# Side-chain changes in a nanobody against a YdhG-like protein

A loop tyrosine, offering both an aromatic ring and a hydroxyl, is the most distinctive residue of this site on a YdhG-like domain-containing protein from Actinomycetes. The site also includes a methionine, two more aromatics and several charged residues. All structures and outcomes here were computed, and none was measured.

Target: MGTVDDYLQGLDAADRAAIARVYEIAREVVPEAEQGLGYGMPALVHRGKPLISVKRTQKHIGVYPFSPEAVSAVADAVGRVPATGLDKGTVRFQPEHPLPADVVRALVTARRSQIEG

Starting nanobody: QVQLVESGGGMVQPGGSLRLSCAASGFTFDSLFESWVRRAPGKGPEWVSYILVEEDDTDYADSVKGRFTISRDNAKNTLYLQMNSLKPEDTALYYCARMDMSSPLRFKEIWGQGTQVTVSS

Predicted starting complex, target first:
């Protein structure tokens, strides 16, 4: 059982489904990614570096691609999704308004490119 | 350039308390994740606690949950670790780490030099 799988087990059904979907898309982009930790958070790890973490906070689900540049690259697309937001290094959404798959793919692709250099 | 300096370590008896500080100096920078990591003798690094700065969201390794508390003073850009009910197993070199989000080097981790905590009678 990996760190992400363990984290998902502790969530209510709506959050689990929403967060698992993001991780599933991320694994499609980087099939060799493994479960681990990014700064202590459950995360997918690629080549020993954190790729993406997705976590329920008090007010929203946060997506942490460990890259403010990756977040900036999807700013326009995220701005069109209801009840979403951006911050430096973070994309925020609600389970009722999931991020489009292309947005998640772009985040993960941008971060993968940084890791691979 | 940014430097992280840990302080507050020392020798303490089991059951005691210490408060570690991690001050950032140099240029002000944005960080998203701030963490404490420890390295016990002969062991690899172990994540102890983290804080998501903008969310004020924290978590802890199971081995320290209920005994350690991570916090920040945003005005001083200083990270803290309050350690209570210390055990010999907590003996380690404690580092703080922050992800520098203000640099064109887009995945640069910044680590301090560490502060030693020794728990023994």

Numbering is sequential along each chain, and all changes are in the binder.

## 1. L32D+D57T

L32 in CDR1 rested on target Y64 and G89, while D57 in CDR2 formed a salt bridge with target K55. Changing both made the predicted binding worse. No reliable pose emerged, but a carboxylate beside an aromatic ring and a lost charge pair were both plausible costs.

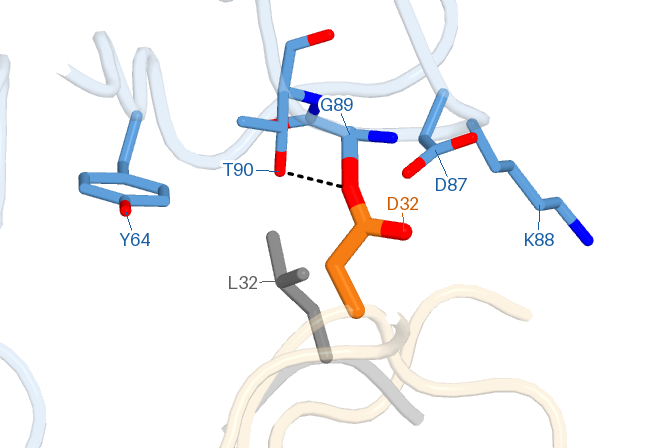
L32D near target Y64, K88 and G89, with the old side chain gray, the new one orange and target residues blue. In every panel, a dashed line is a polar contact in that particular model; the discussion ignores those that don't recur across predictions.

## 2. Y50E+D57Y

Y50 lay against target Y39, G40, M41 and K55, the lysine paired with binder D57. This variant had a far lower predicted affinity than the start and could not be placed confidently. Moving the acid to position 50 apparently could not replace the original ring and salt bridge.

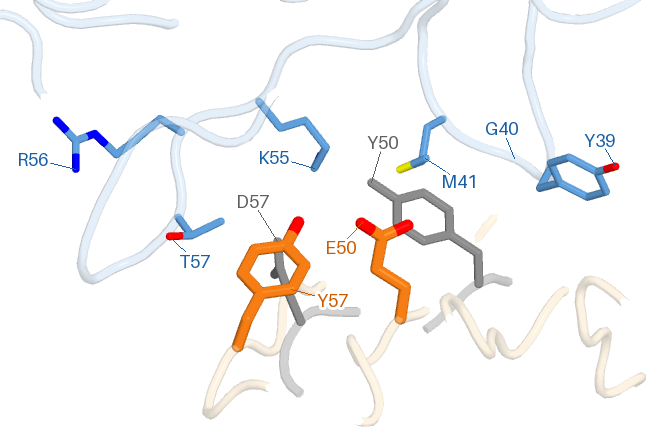
Y50E+D57Y beside target Y39, G40, M41 and K55.

## 3. L32D+F107R

L32 touched target Y64 and G89, whereas F107 in CDR3 only grazed target R111. Once both were replaced, the modelled interaction weakened. The pose was uncertain. Both trials containing L32D lost ground, which cast suspicion on the aspartate without isolating it.

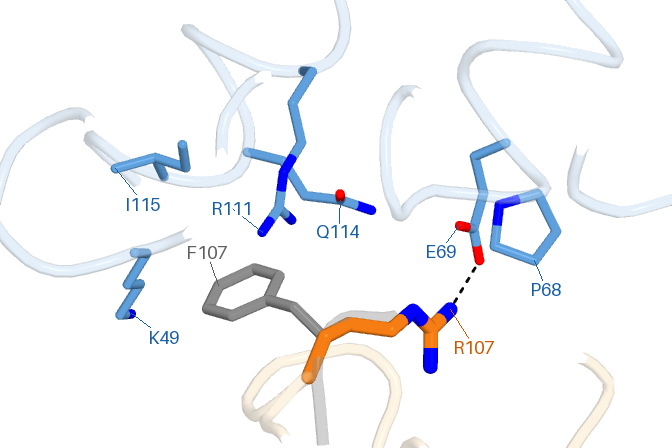
F107R with target P68, E69 and R111.

## 4. F33I+M101F

F33 sat against target Y39, M41 and F66, and M101 against target P68. The changes made the nanobody bind better in the prediction, giving a new best design so far. I33 kept all three partners, while F101 reached target K88 and G89 as well as P68. The ring's broader coverage may have helped, though either change could have been responsible.

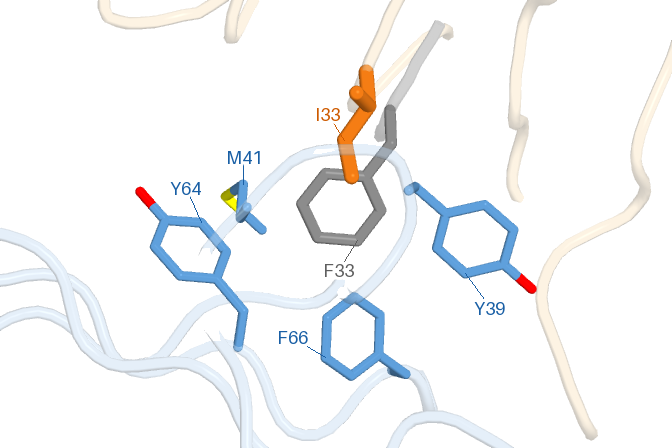
F33I among target Y39, M41, Y64 and F66.

## 5. I33Y+E55R+E109D

I33 touched target Y39, M41 and F66. E55 lay on target T57 and hydrogen-bonded to H60, and binder E109 bonded to target Y39. Predicted affinity fell sharply against the best design so far.

In a shifted pose, Y33 added target Y64 and a bond to the G89 backbone, and D109 kept its hydrogen bond. R55 paired with target D87 but also approached the positive R92. Repulsion there, or extra bulk at 33, may have outweighed the new contacts.

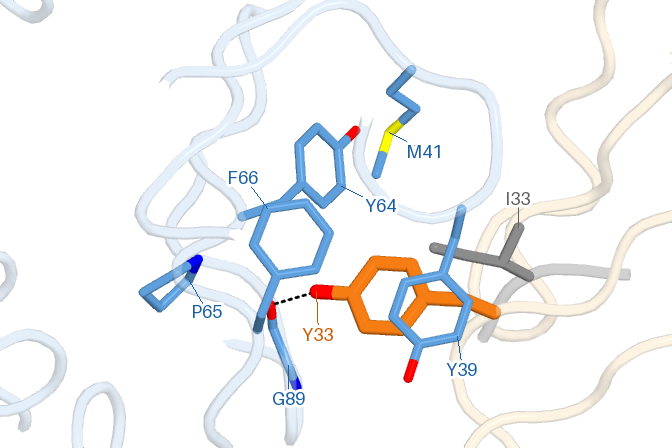
I33Y with target Y39, M41, Y64, F66 and G89.

## 6. L52F+F107G

L52 nestled against target M41, K55 and Y64, and F107 now touched target F66. With these changes, the computed interaction weakened. F52 lost the lysine, G107 had no stable partner, and E55 let go of target T57 and H60. The larger ring at 52 may have disturbed its CDR2 neighbours.

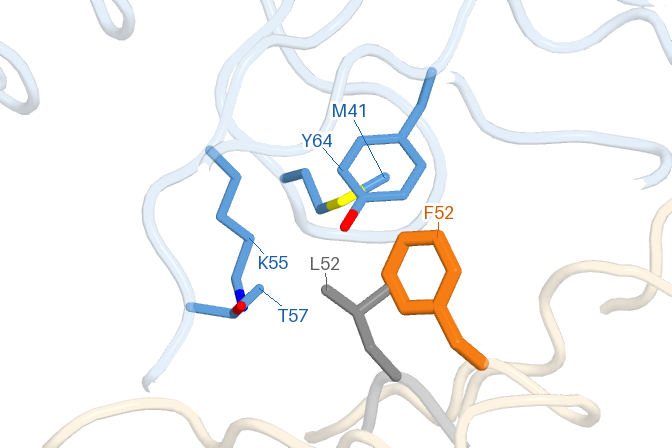
L52F against target M41, K55, T57 and Y64.

## 7. Y50F+F107R

Y50 contacted target G40 and M41 and hydrogen-bonded to K55, while F107 leaned on target F66. The pair made predicted binding worse. The pose moved, and F50 lost both G40 and the hydrogen bond. New salt bridges, from R107 to target E69 and binder D59 to target K55, did not compensate. The missing hydroxyl was a plausible contributor.

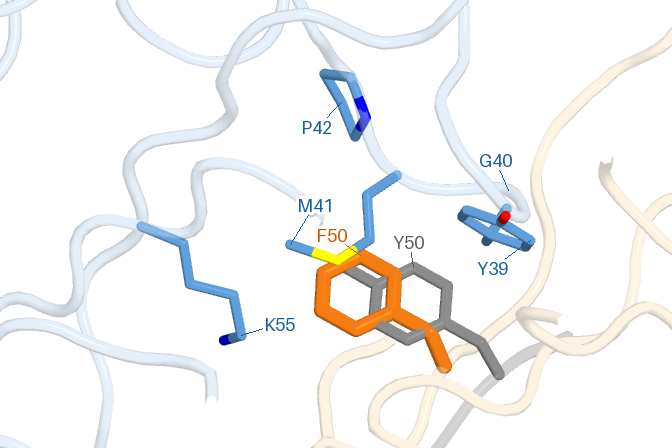
Y50F near target G40, M41 and K55.

## 8. L52M+F101E

L52 touched target M41, K55 and Y64, and F101 spanned target P68, K88 and G89. The replacements gave a severely compromised predicted affinity. The binder shifted, leaving M52 only Y64 and E101 only K88. Two flexible chains probably filled these spaces less well than a branched leucine and a ring.

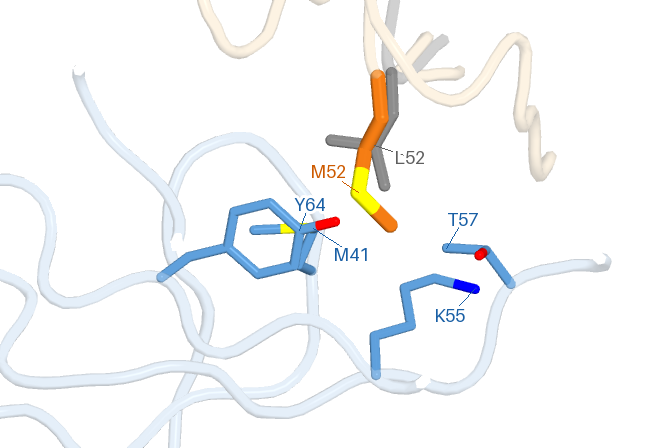
L52M beside target M41, K55, T57 and Y64.

## 9. E54A+D57G

E54 sat near the like-charged target D87, while D57 paired with target K55 and touched target T57. Once both acids were removed, the modelled interaction weakened. A54 only brushed D87, and G57 made no lasting contact. Losing the salt bridge likely cost more than any relief from repulsion.

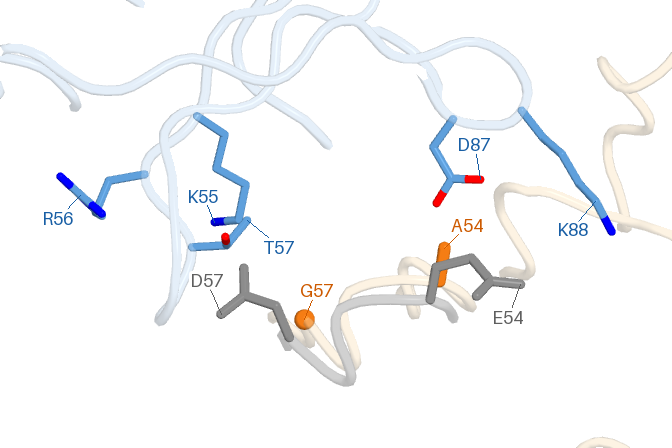
E54A+D57G with target K55, T57 and D87.

## 10. M99V+P104Y

M99 rested on target Y39, and P104 skimmed target P68 and E69. This pair improved predicted binding over the trial 4 design and was carried forward. V99 kept Y39, Y104 found no steady partner, and L32 lost its packing against target Y64. The contacts did not explain the gain.

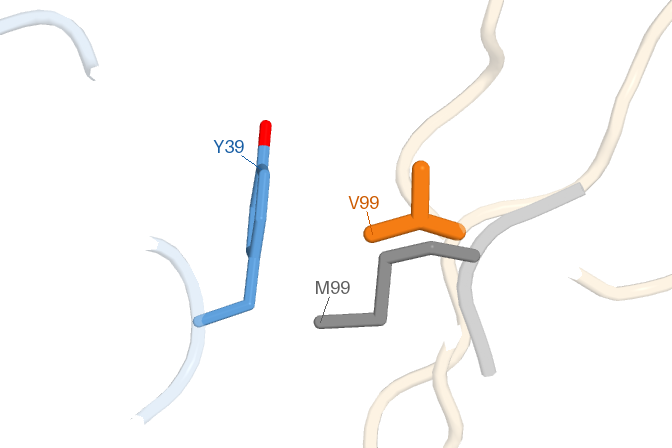
M99V next to target Y39.

## 11. Y50H+E55D+F107W

Y50 lay against target G40, M41 and K55, E55 engaged target T57, H60 and R92, and F107 met target F66. The computed affinity dropped far below that of the best design so far. With no trustworthy pose, the smaller polar ring, the shorter acid and the bulky indole all remained suspects.

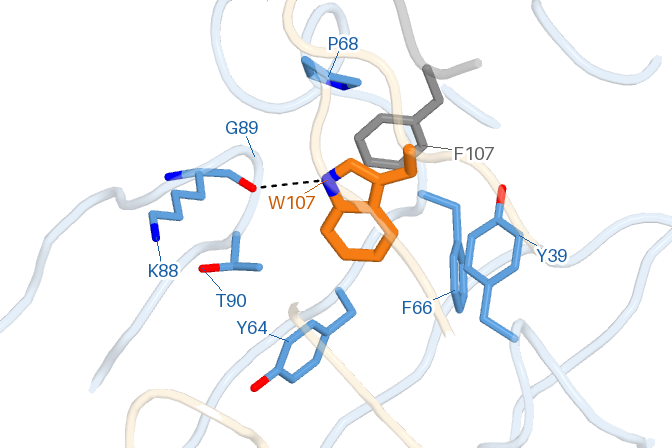
F107W with target Y39, Y64, F66 and P68.

## 12. L32D+S35N+E109R

L32 lightly touched target Y64 and T90. S35 grazed target Y39, to which E109 hydrogen-bonded. With all three replaced, the predicted interaction weakened.

D32 barely reached target K88, N35 bonded to the backbone of target Y39, and R109 lay against that tyrosine without a hydrogen bond. The pose shifted, and F101 moved from target P68 to Y39, M41 and Y64. One added backbone bond apparently could not offset the rearrangement.

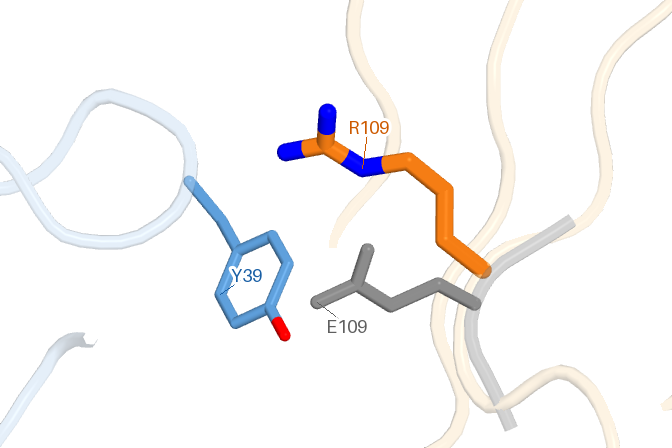
E109R beside target Y39.

## 13. V99M+S102V+F107S

V99 touched target Y39, S102 had no regular partner, and F107 lay on target F66. These changes made the nanobody bind better in the model, and it became the best design so far.

M99 covered both Y39 and F66, S107 settled on target P68, and V102 still lacked a steady contact. L32 also regained target Y64. Methionine may have taken over F66 from the departing ring, but no single change was isolated.

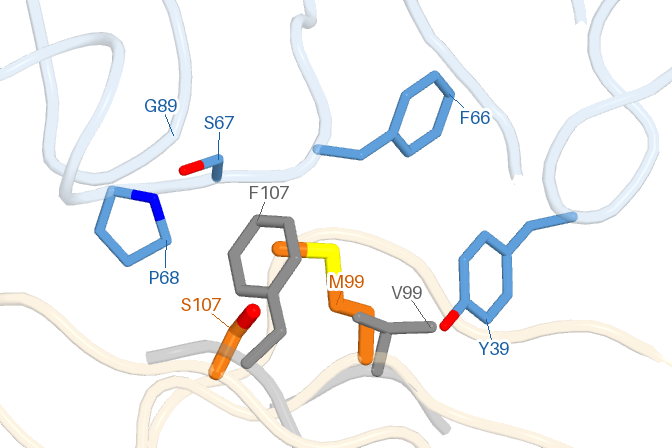
F107S+V99M with target Y39, F66 and P68.

## 14. D30I+S35T+R98L

D30 formed a salt bridge with target K88, S35 now bonded to the backbone of target Y39, and R98 scarcely reached that tyrosine. The combination gave a much poorer predicted affinity. I30 and T35 still touched their partners, and L98 remained marginal. Trading two polar interactions for simple packing was the likely cost.

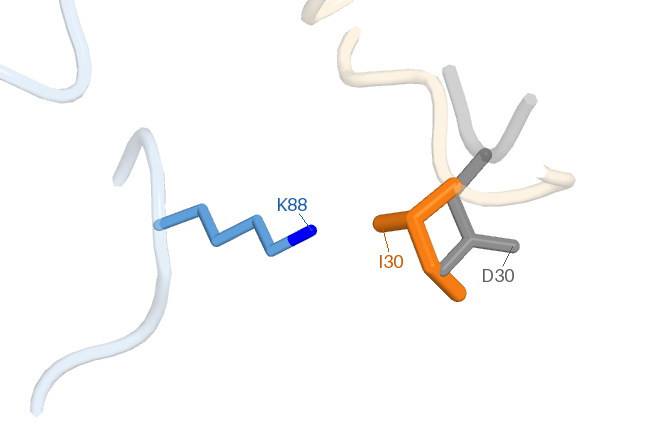
D30I next to target K88.

## 15. F101H+S107E

F101 covered target P68, K88 and G89, and S107 also touched P68. Once both were changed, the computed interaction weakened greatly. H101 kept only the proline, and E107 paired with target R111. Binder Y50 and E55 lost their hydrogen bonds too. Histidine was perhaps too small and polar for this patch, though the glutamate could also have contributed.

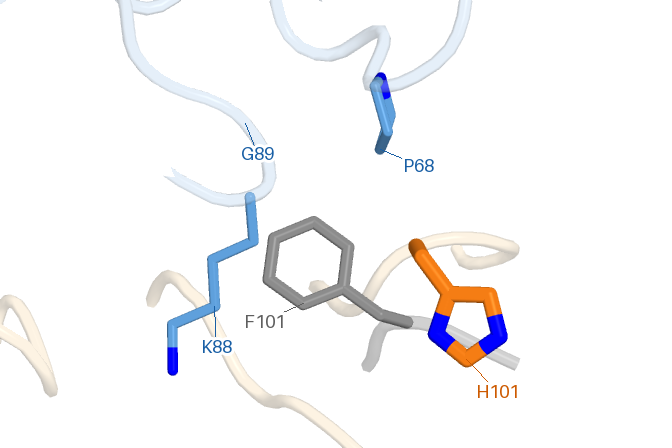
F101H against target P68, K88 and G89.

## 16. S35W+F101D

S35 bonded to the backbone of target Y39, and F101 lay across target P68, K88 and G89. The changes made predicted binding far worse. W35 touched Y39 without the bond, D101 retained only K88, and framework W47 lost target L37 and Y39. Crowding at 35 and reduced nonpolar coverage at 101 were both likely.

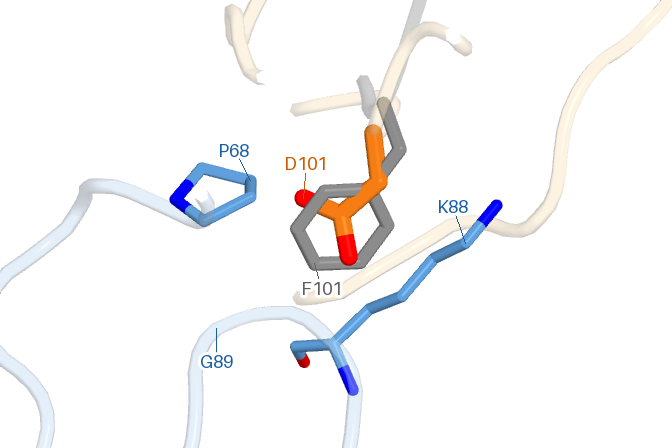
F101D near target P68, K88 and G89.

## 17. I33Y+E54R+E55T

I33 contacted target Y39 and M41, E54 sat near target D87, and E55 engaged target T57 and H60. Predicted affinity was badly compromised, and no dependable pose was found. Arginine might have suited D87, but this variant, like that of trial 5, also enlarged residue 33 and removed E55.

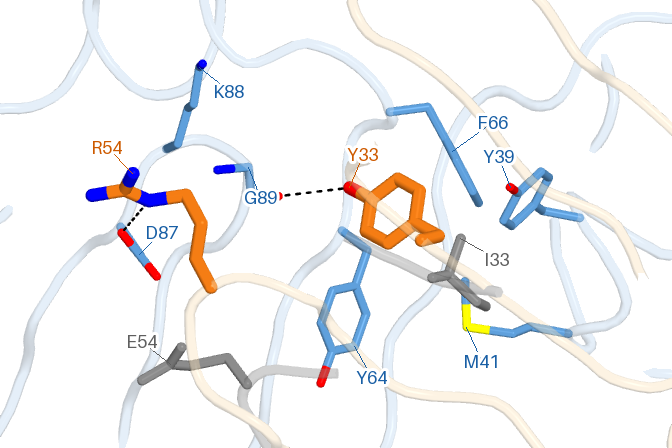
I33Y+E54R with target Y39, M41, Y64 and D87.

## 18. Y50H+D57V

Y50 hydrogen-bonded to target K55 and lay on G40 and M41, while D57 formed a salt bridge with the same lysine. With both replaced, the modelled interaction weakened drastically. The pose was unresolved, but losing two of the lysine's polar partners was a reasonable explanation.

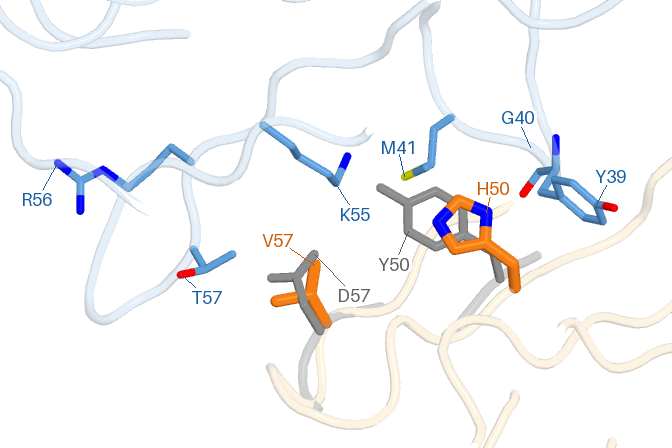
Y50H+D57V beside target G40, M41, K55 and T57.

## The final design and what the target wants

The trial 13 design was the overall best, with far better predicted binding than the start and a confidently modelled interface. It carried F33I+M101F+S102V+P104Y+F107S, with position 99 back at methionine.

Final nanobody: QVQLVESGGGMVQPGGSLRLSCAASGFTFDSLIESWVRRAPGKGPEWVSYILVEEDDTDYADSVKGRFTISRDNAKNTLYLQMNSLKPEDTALYYCARMDFVSYLRSKEIWGQGTQVTVSS

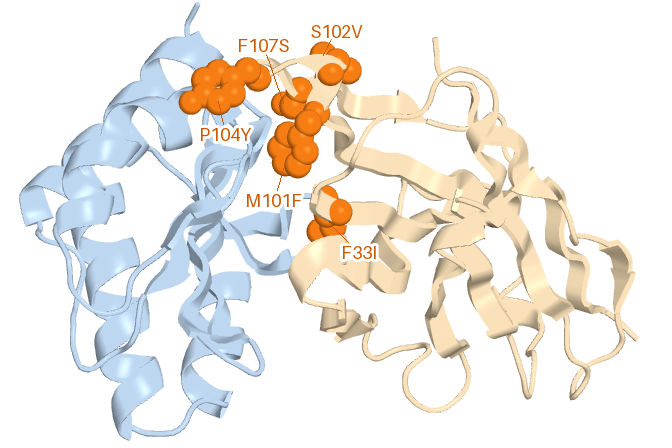
The final complex, with the target pale blue, the binder pale orange and side chains that differ from the start as orange spheres.

Every trial combined changes, so preferences at single positions are inferred. Around target Y39, M41, Y64 and F66, the predictions favored nonpolar packing from binder L32, I33, W47, L52 and M99. A small S35 bonded to the backbone of target Y39, and E109 supplied another hydrogen bond to that residue.

Across target P68, K88 and G89, they favored phenylalanine at 101. In the final model, binder S107 shared the proline, Y104 hydrogen-bonded to target S72, and L105 made a backbone-to-backbone bond with target E69. Elsewhere they favored matched polar partners: Y50 and D57 for target K55, D30 for target K88, and E55 for target H60.

The predictions argued against acidic or polar replacements at 101, aspartate at 32, tyrosine at 33, larger residues at 35, and giving up Y50, L52 or the acids at 30, 55 and 57. New salt bridges did not rescue variants that lost these established contacts.